# An antibody Fv against ribosomal protein uL29, swap by swap

The Fv covered a mostly helical surface of the large ribosomal subunit protein uL29 from Chloroflexota, rich in lysine and arginine and bordered by a loop and the amino terminus.

Target sequence: MRVHDVRELNDDQLREELTKAYREYQNLRFRMTTNQLPDTNQPKLVRKSIARLKTIMRERGLDQ

Starting Fv: VH: EVQLVQSGAEVKKPGESLKISCKGSGYTSDIYYLGWVRQMPGKGLEWMGLISPVDGETEYSPSFQGQVTISADKSITTAYLQWSSLKASDTAMYYCARADISMTDTFDSWGQGTLVTVSS VL: DIVMTQTPLSSPVTLGQPASISCRSSQSLVDSDGDTGLSWLQQRPGQPPRLLIYEASSRASGVPDRFSGSGAGTDFTLKISRVEAEDVGVYYCMQSLKSPETFGGGTKVEIK

A model of the two together, with the target as the first chain:
Amino acid sequence: MRVHDVRELNDDQLREELTKAYREYQNLRFRMTTNQLPDTNQPKLVRKSIARLKTIMRERGLDQ
Amino acid sequence: EVQLVQSGAEVKKPGESLKISCKGSGYTSDIYYLGWVRQMPGKGLEWMGLISPVDGETEYSPSFQGQVTISADKSITTAYLQWSSLKASDTAMYYCARADISMTDTFDSWGQGTLVTVSS
Amino acid sequence: DIVMTQTPLSSPVTLGQPASISCRSSQSLVDSDGDTGLSWLQQRPGQPPRLLIYEASSRASGVPDRFSGSGAGTDFTLKISRVEAEDVGVYYCMQSLKSPETFGGGTKVEIK
């Protein structure tokens, strides 16, 4: 996700998007171990989204 | 204040083992890789690899895969670079750096470097 | 591997004059978010590298505004609008889009 788009999310949307991104990451990890992943950069993009979501949550005092 | 503090200079002989360290402070580690960069005397920078805070997995440059081991403590605030058997060609400056995952893995902070000298 | 090619190899510059450094990648550095995985580093003599520019054009914290980055896709430029004595060193472009991450060969900036 672009940083601009993450900053527009409200607190509940941030939590929801983070949960969704973690699930996507775990799915991609599983597909890589079974050779079903068509794009080797997909896990890196999802990790970047997770990092951006966490950064904004931390700025708002919402992390863990 | 973000700081990456590396272990001190090393003088070694071929065949000896070595483990150098890089300790990060002043930030939370969960969105940053720690990575290692080699600079041979008078040469440019070479990316060696990274260790991920999310799952503890490492990425290696193909040039360094099987040549070194990158590891970290549980919190991934201290990273290590180690050789089981040093060669004279391992003589170089070794930098650790912090990669900001949210900035497309940009190295936004660098350690002071550890000079490793391997001579017979 | 993505090959990063810097020009020139050496850039002697008169104090107060501009400097321009080029970096070209063998592949596009733009990801599906539209972000560019290109950064510029400065290494002063005897010092570790320091981040100047990230994502092609964003200036890192504490970096003077005489440093600017531009470019898109595969062709990038670092400019120093007025070179100061403290700007002496080697400048590297780096791509962080794909593993293995790779550096340009470096450009030495010197004062004449």
């Amino acid at each position: 996700m672009r940083v601009h788009d993450v900053r527009e999310l409200n607190d509940d949307q941030l939590r929801e998007e983070l949960t969704k991104a973690y699930r996507e990451y775990q799915n991609l990890r599983f597909r890589m171990t079974t050779n079903q992943l068509p794009d080797t950069n997909q896990p890196k993009l999802v990790r970047k989204s997770i990092a951006r979501l966490k950064t904004i949550m931390r700025e708002r005092g919402l992390d863990q | 204040e973000v700081q990456l503090v590396q272990s001190g200079a090393e003088v070694k002989k071929p065949g000896e083992s070595l483990k150098i360290s890089c300790k990060g402070s002043g930030y939370t580690s969960d969105i940053y890789y720690l990575g290692w960069v080699r600079q041979m005397p008078g040469k440019g920078l070479e990316w060696m690899g990274l260790i991920s805070p999310v799952d503890g997995e490492t990425e290696y440059s193909p040039s360094f895969q099987g040549q070194v081991t990158i590891s970290a403590d549980k919190s991934i605030t201290t990273a290590y670079l180690q050789w089981s058997s040093l060669k004279a060609s391992d003589t170089a400056m070794y930098y650790c750096a912090r990669a900001d995952i949210s900035m497309t893995d940009t190295f936004d902070s660098w350690g002071q470097g550890t000079l490793v000298t391997v001579s017979s | 591997d993505i090959v990063m090619t810097q020009t020139p190899l050496s850039s002697p510059v008169t104090l107060g004059q501009p400097a321009s450094i080029s970096c070209r990648s063998s592949q596009s550095l733009v990801d599906s978010d539209g972000d560019t995985g290109l950064s510029w580093l400065q290494q002063r003599p005897g010092q570790p590298p320091r981040l100047l520019i990230y994502e092609a054009s964003s200036r890192a914290s504490g970096v003077p505004d005489r440093f600017s980055g531009s470019g898109a896709g595969t062709d990038f430029t670092l400019k120093i609008s007025r070179v100061e004595a403290e700007d002496v060193g080697v400048y590297y472009c780096m791509q962080s889009l794909k593993s293995p991450e790779t550096f340009g060969g470096g450009t030495k900036v010197e004062i004449k």

Every structure and outcome here was computed, and none was confirmed by experiment. Numbering runs sequentially along each chain; binder residues are marked heavy or light, and all others belong to the target. Each round was built on the best design so far, the baseline, and compared with it.

## Round 1: heavy p.Ile101Ser, p.Ser102Ala and p.Met103Leu

The variant with these three swaps was predicted to bind more strongly. Heavy 101 and 102 both stopped packing against Ala51, while keeping their respective contacts with Arg47 and Arg52. Heavy 103 had no stable partner before or after. Polar contacts elsewhere came and went, leaving no clear explanation. All three swaps entered the baseline.

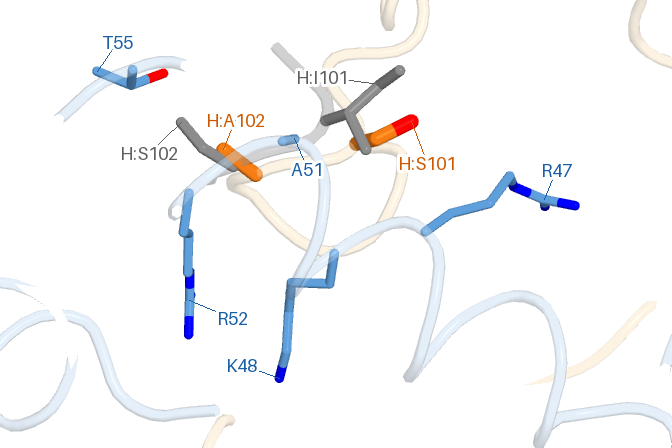
Heavy p.Ile101Ser and p.Ser102Ala near Arg47, Ala51 and Arg52, with old side chains gray, new ones orange and target residues blue. Here and below, any dashes link polar atoms that lie close in one sampled model; the description keeps to bonds found in a majority of the models.

## Round 2: light p.Leu97Phe

The predicted binding outlook for light p.Leu97Phe was positive. The leucine had only grazed Asn41 and Lys44, whereas the phenylalanine rested against Asn41. Its broad ring presumably reached this target loop better, and the swap was kept.

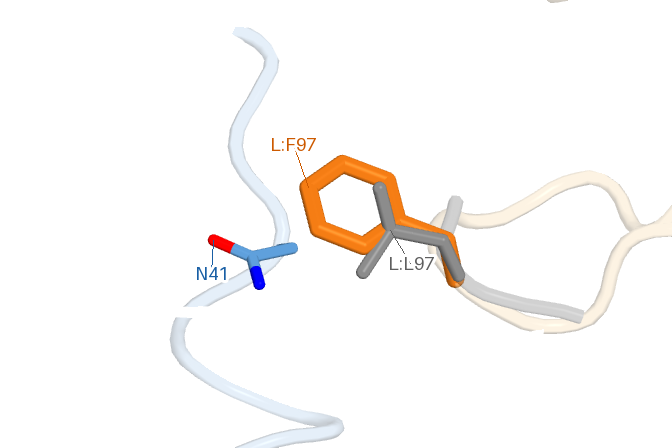
Light p.Leu97Phe beside Asn41.

## Round 3: heavy p.Tyr33Asp and p.Ser101Ile

Against the baseline, this pair won on predicted affinity. Heavy 33 exchanged packing against Arg47 for a salt bridge to it, and the restored heavy Ile101 lay against Arg47 and Ala51. Heavy Val54 also settled onto Tyr25, Arg47 and Ile50. Pairing the arginine's charge while surrounding it with nonpolar groups may have helped, though neither swap was tested alone. Both were carried forward.

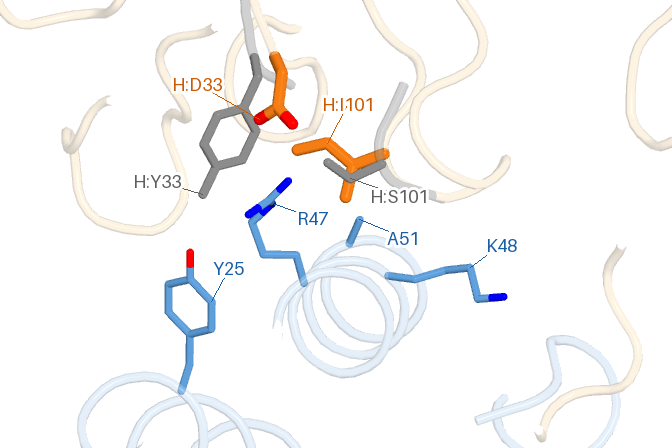
Heavy p.Tyr33Asp and p.Ser101Ile with Tyr25, Arg47 and Ala51.

## Round 4: heavy p.Val54Asn, light p.Asp35Arg and light p.Phe97Thr

This variant lost a great deal of predicted affinity. Light Asp35 had bridged to Lys48 and Arg52; arginine instead brought a positive charge close to Arg52. Heavy Asn54 gave up the valine's packing, and light Thr97 left Asn41. Repulsion and lost packing could both have contributed. The baseline stood.

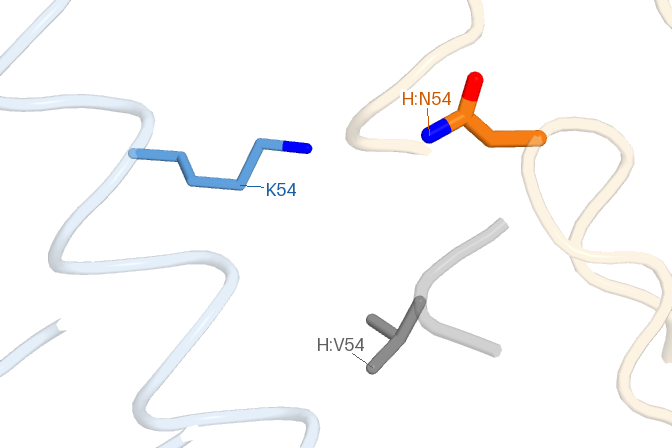
Heavy p.Val54Asn near Lys54, with the old binder superposed on the new pose.

## Round 5: heavy p.Asp30Trp and p.Asp55Val

With these two swaps, affinity was expected to fall sharply. Heavy Asp30 had formed salt bridges with Lys54 and Arg58, and heavy Asp55 with Arg29. Tryptophan now leaned on Lys54 and Arg58, and valine on Tyr25 and Arg47, but this packing apparently could not replace the charge pairs. Neither was kept.

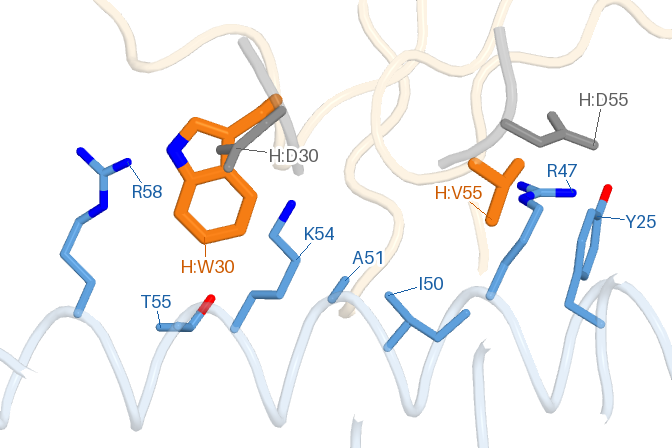
Heavy p.Asp30Trp and p.Asp55Val with Tyr25, Arg47, Lys54 and Arg58.

## Round 6: heavy p.Ser52Tyr, heavy p.Val54Thr and light p.Ser96Leu

This triple variant was predicted to bind far less strongly. Heavy Tyr52 made fuller contact with Arg47 than serine had, but heavy Thr54 lost Tyr25, Arg47 and Ile50, and the bridge from heavy Glu59 to Arg47 disappeared. Light 96 still only brushed Lys44. Disruption around Arg47 seemed the likeliest cause, and the set was dropped.

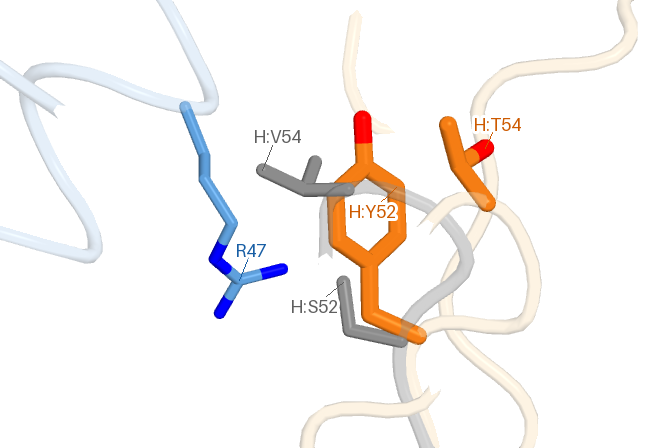
Heavy p.Ser52Tyr and p.Val54Thr near Arg47, with the old binder overlaid on the new pose.

## Round 7: heavy p.Ile31Asn, light p.Asp33Arg and light p.Lys98Ser

Against the baseline, this combination lost heavily on predicted affinity. Light Arg33 found hydrogen bonds to Ser49 and the Leu45 backbone, but forfeited the bridges to Lys48 and Arg52 and sat near the latter's positive charge. Heavy Asn31 lost packing against Ala51 and Lys54, and light Ser98 lost the bridge to Asp39. Any of these might have mattered; all were discarded.

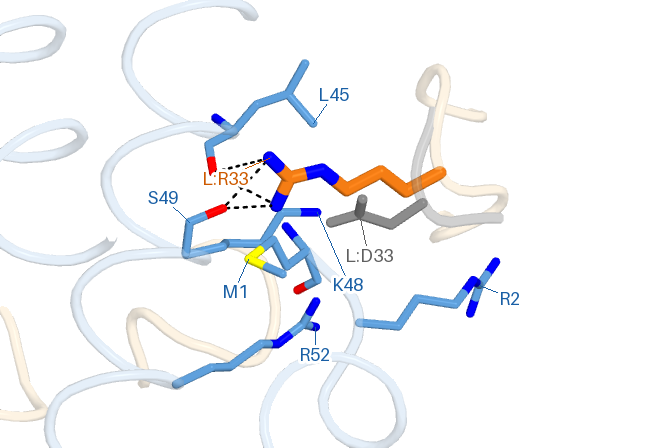
Light p.Asp33Arg among Arg2, Leu45, Lys48, Ser49 and Arg52.

## Round 8: light p.Asp31Tyr

The light p.Asp31Tyr variant lost predicted affinity. The aspartate had touched Leu45 and paired with Lys48. Tyrosine spread across both, plus Asn41 and Lys44, but made no salt bridge, and neighbouring light Asp33 let go of Met1. The wider contact apparently did not repay those losses, so aspartate stayed.

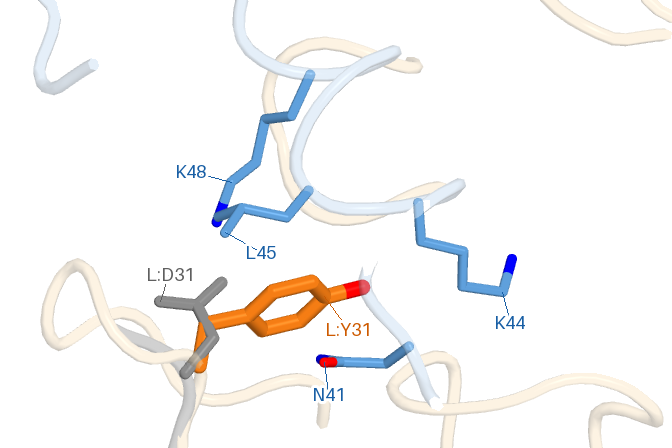
Light p.Asp31Tyr with Asn41, Lys44, Leu45 and Lys48.

## Round 9: light p.Asp31Glu and p.Ser99Asp

With this pair, affinity was predicted to drop steeply. Light Glu31 kept the Lys48 bridge and traded Leu45 packing for a hydrogen bond to Asn41. Light 99, previously peripheral, gained a bridge to Lys44. However, light Asp33 again lost Met1, so the extra charge pair may have come at the expense of the loop's fit. The baseline was unchanged.

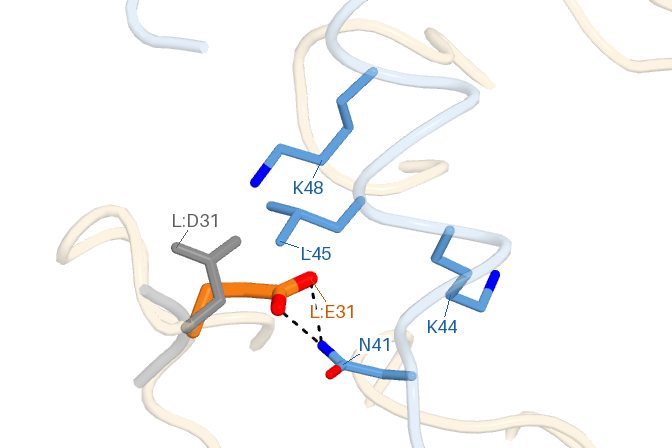
Light p.Asp31Glu with Asn41, Lys44, Leu45 and Lys48.

## Round 10: light p.Ser96Thr

For light p.Ser96Thr, the predicted binding outlook was about neutral. Serine and threonine both merely skimmed Lys44, so the added methyl presumably had little to act on. Contacts lost elsewhere, with Arg2 and Lys44, carried no evident cost. Serine was retained.

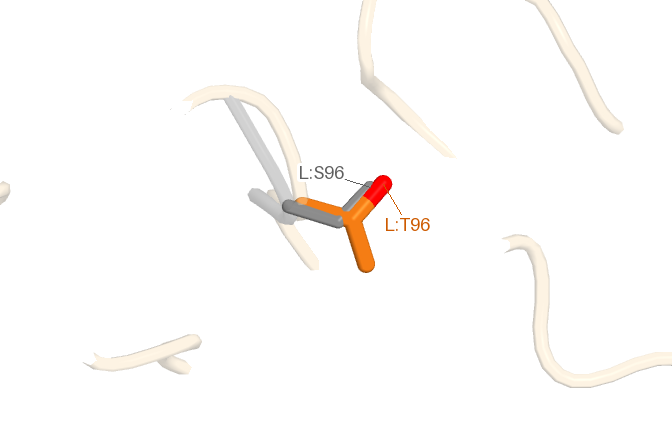
Light p.Ser96Thr, with no target residue close enough to draw.

## Round 11: heavy p.Asp55Gln

The heavy p.Asp55Gln variant was expected to bind less strongly. Contact with Tyr25 survived, but the salt bridge to Arg29 became a hydrogen bond from a neutral amide, suggesting that the charge itself mattered. Light Lys98 also lost its bridge to Asp39. The swap was set aside.

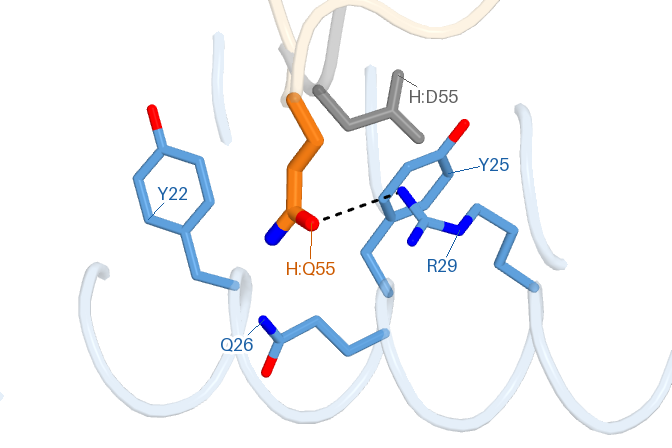
Heavy p.Asp55Gln beside Tyr25 and Arg29.

## Round 12: heavy p.Asp55Thr and light p.Lys98Gln

The predicted binding outlook for these swaps was strongly negative. Heavy Thr55 held neither Tyr25 nor Arg29, and adjacent heavy Val54 slipped off Tyr25 and Arg47. Light Gln98 kept Asn41 but lost Thr40 and the Asp39 bridge. Removing charge pairs on both chains plausibly compounded the damage, and neither swap was adopted.

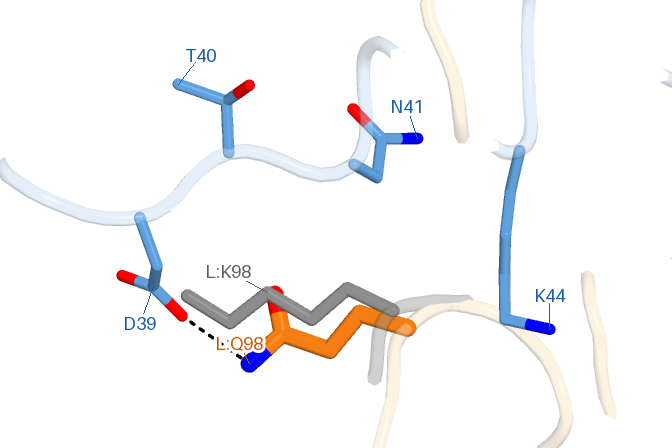
Light p.Lys98Gln with Asp39, Thr40 and Asn41.

## Round 13: heavy p.Val54Ala and light p.Asp35Asn

Against the baseline, this pair lost by a wide margin on predicted affinity. Heavy Ala54 seemed too short to reach the valine's partners, Tyr25, Arg47 and Ile50. Light Asn35 offered only a hydrogen bond to Arg52 in place of bridges to Lys48 and Arg52. Heavy Glu59 and heavy Asp105 also lost their Arg47 bridges. The swaps' effects could not be separated, and both were dropped.

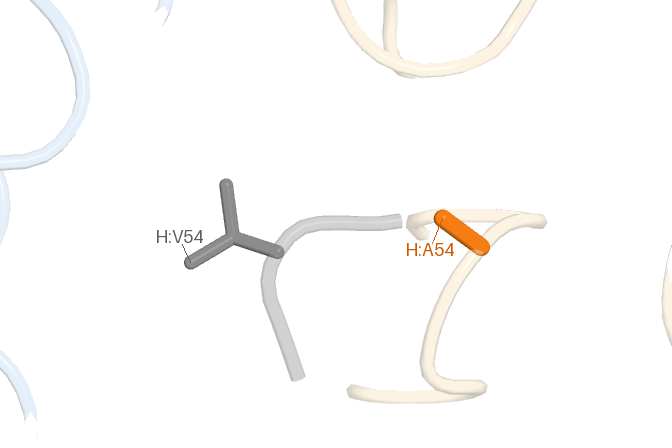
Heavy p.Val54Ala, with the old binder superposed on the new pose and no target residue near enough to draw.

## Round 14: heavy p.Ala102Ser

The heavy p.Ala102Ser variant roughly kept its predicted affinity. Both residues made a backbone hydrogen bond with Arg52, apparently indifferent to the hydroxyl. This reversion suggested that alanine had contributed little in round 1, although it remained in the baseline.

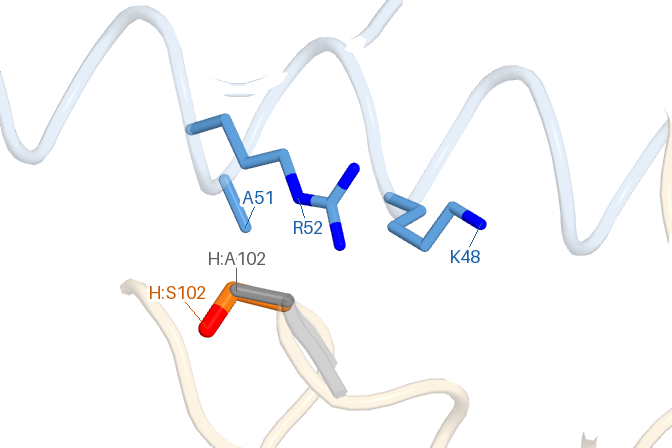
Heavy p.Ala102Ser near Lys48, Ala51 and Arg52.

## Round 15: heavy p.Ile101Trp

With heavy p.Ile101Trp, affinity was expected to stay about level. Tryptophan kept Arg47 and exchanged Ala51 for Ile50, while heavy Val54 lost Arg47 and Ile50. The larger ring seemed mainly to redistribute packing, and isoleucine stayed.

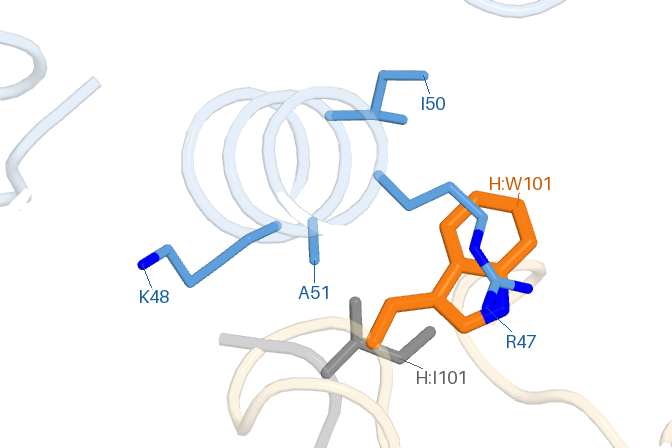
Heavy p.Ile101Trp with Arg47, Ile50 and Ala51.

## The final design and what uL29 wanted

The best design emerged from round 3 and was predicted to bind far better than the start. Its net changes were heavy p.Tyr33Asp, p.Ser102Ala and p.Met103Leu, and light p.Leu97Phe.

Final Fv: VH: EVQLVQSGAEVKKPGESLKISCKGSGYTSDIYDLGWVRQMPGKGLEWMGLISPVDGETEYSPSFQGQVTISADKSITTAYLQWSSLKASDTAMYYCARADIALTDTFDSWGQGTLVTVSS VL: DIVMTQTPLSSPVTLGQPASISCRSSQSLVDSDGDTGLSWLQQRPGQPPRLLIYEASSRASGVPDRFSGSGAGTDFTLKISRVEAEDVGVYYCMQSFKSPETFGGGTKVEIK

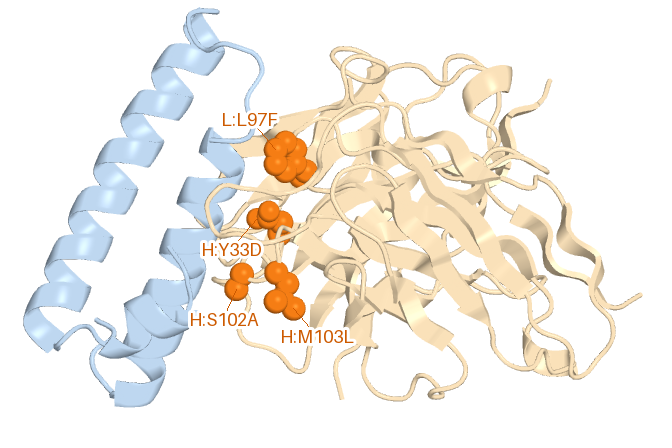
The whole final complex, with the target pale blue, the binder pale orange and side chains that differ from the start as orange spheres.

The predictions favored well-placed carboxylates across this basic surface. Heavy Asp30 faced Lys54 and Arg58, heavy Asp33 faced Arg47, and heavy Asp55 faced Arg29. Light Asp31, light Asp33 and light Asp35 gathered around Lys48 and Arg52. Heavy Glu59, heavy Asp105 and light Glu101 added bridges to Arg47 or Lys44 but were never varied. Light Lys98 supplied the opposite charge for Asp39.

Between the charges, the models favored nonpolar packing: heavy Val54 against Tyr25, Arg47 and Ile50, heavy Ile31 against Ala51 and Lys54, and an aromatic ring at light 97 against Asn41. Single swaps supported the preferences at light 31, light 97 and heavy 55; the others rested on combinations. Heavy 101 tolerated tryptophan, heavy 102 serine and light 96 threonine.

The predictions argued against placing arginine near Arg52, trading salt bridges for bulk or neutral polar groups, and making heavy 54 smaller or more polar. Even lengthening one acid while adding another fared poorly, so placement seemed to matter as much as charge.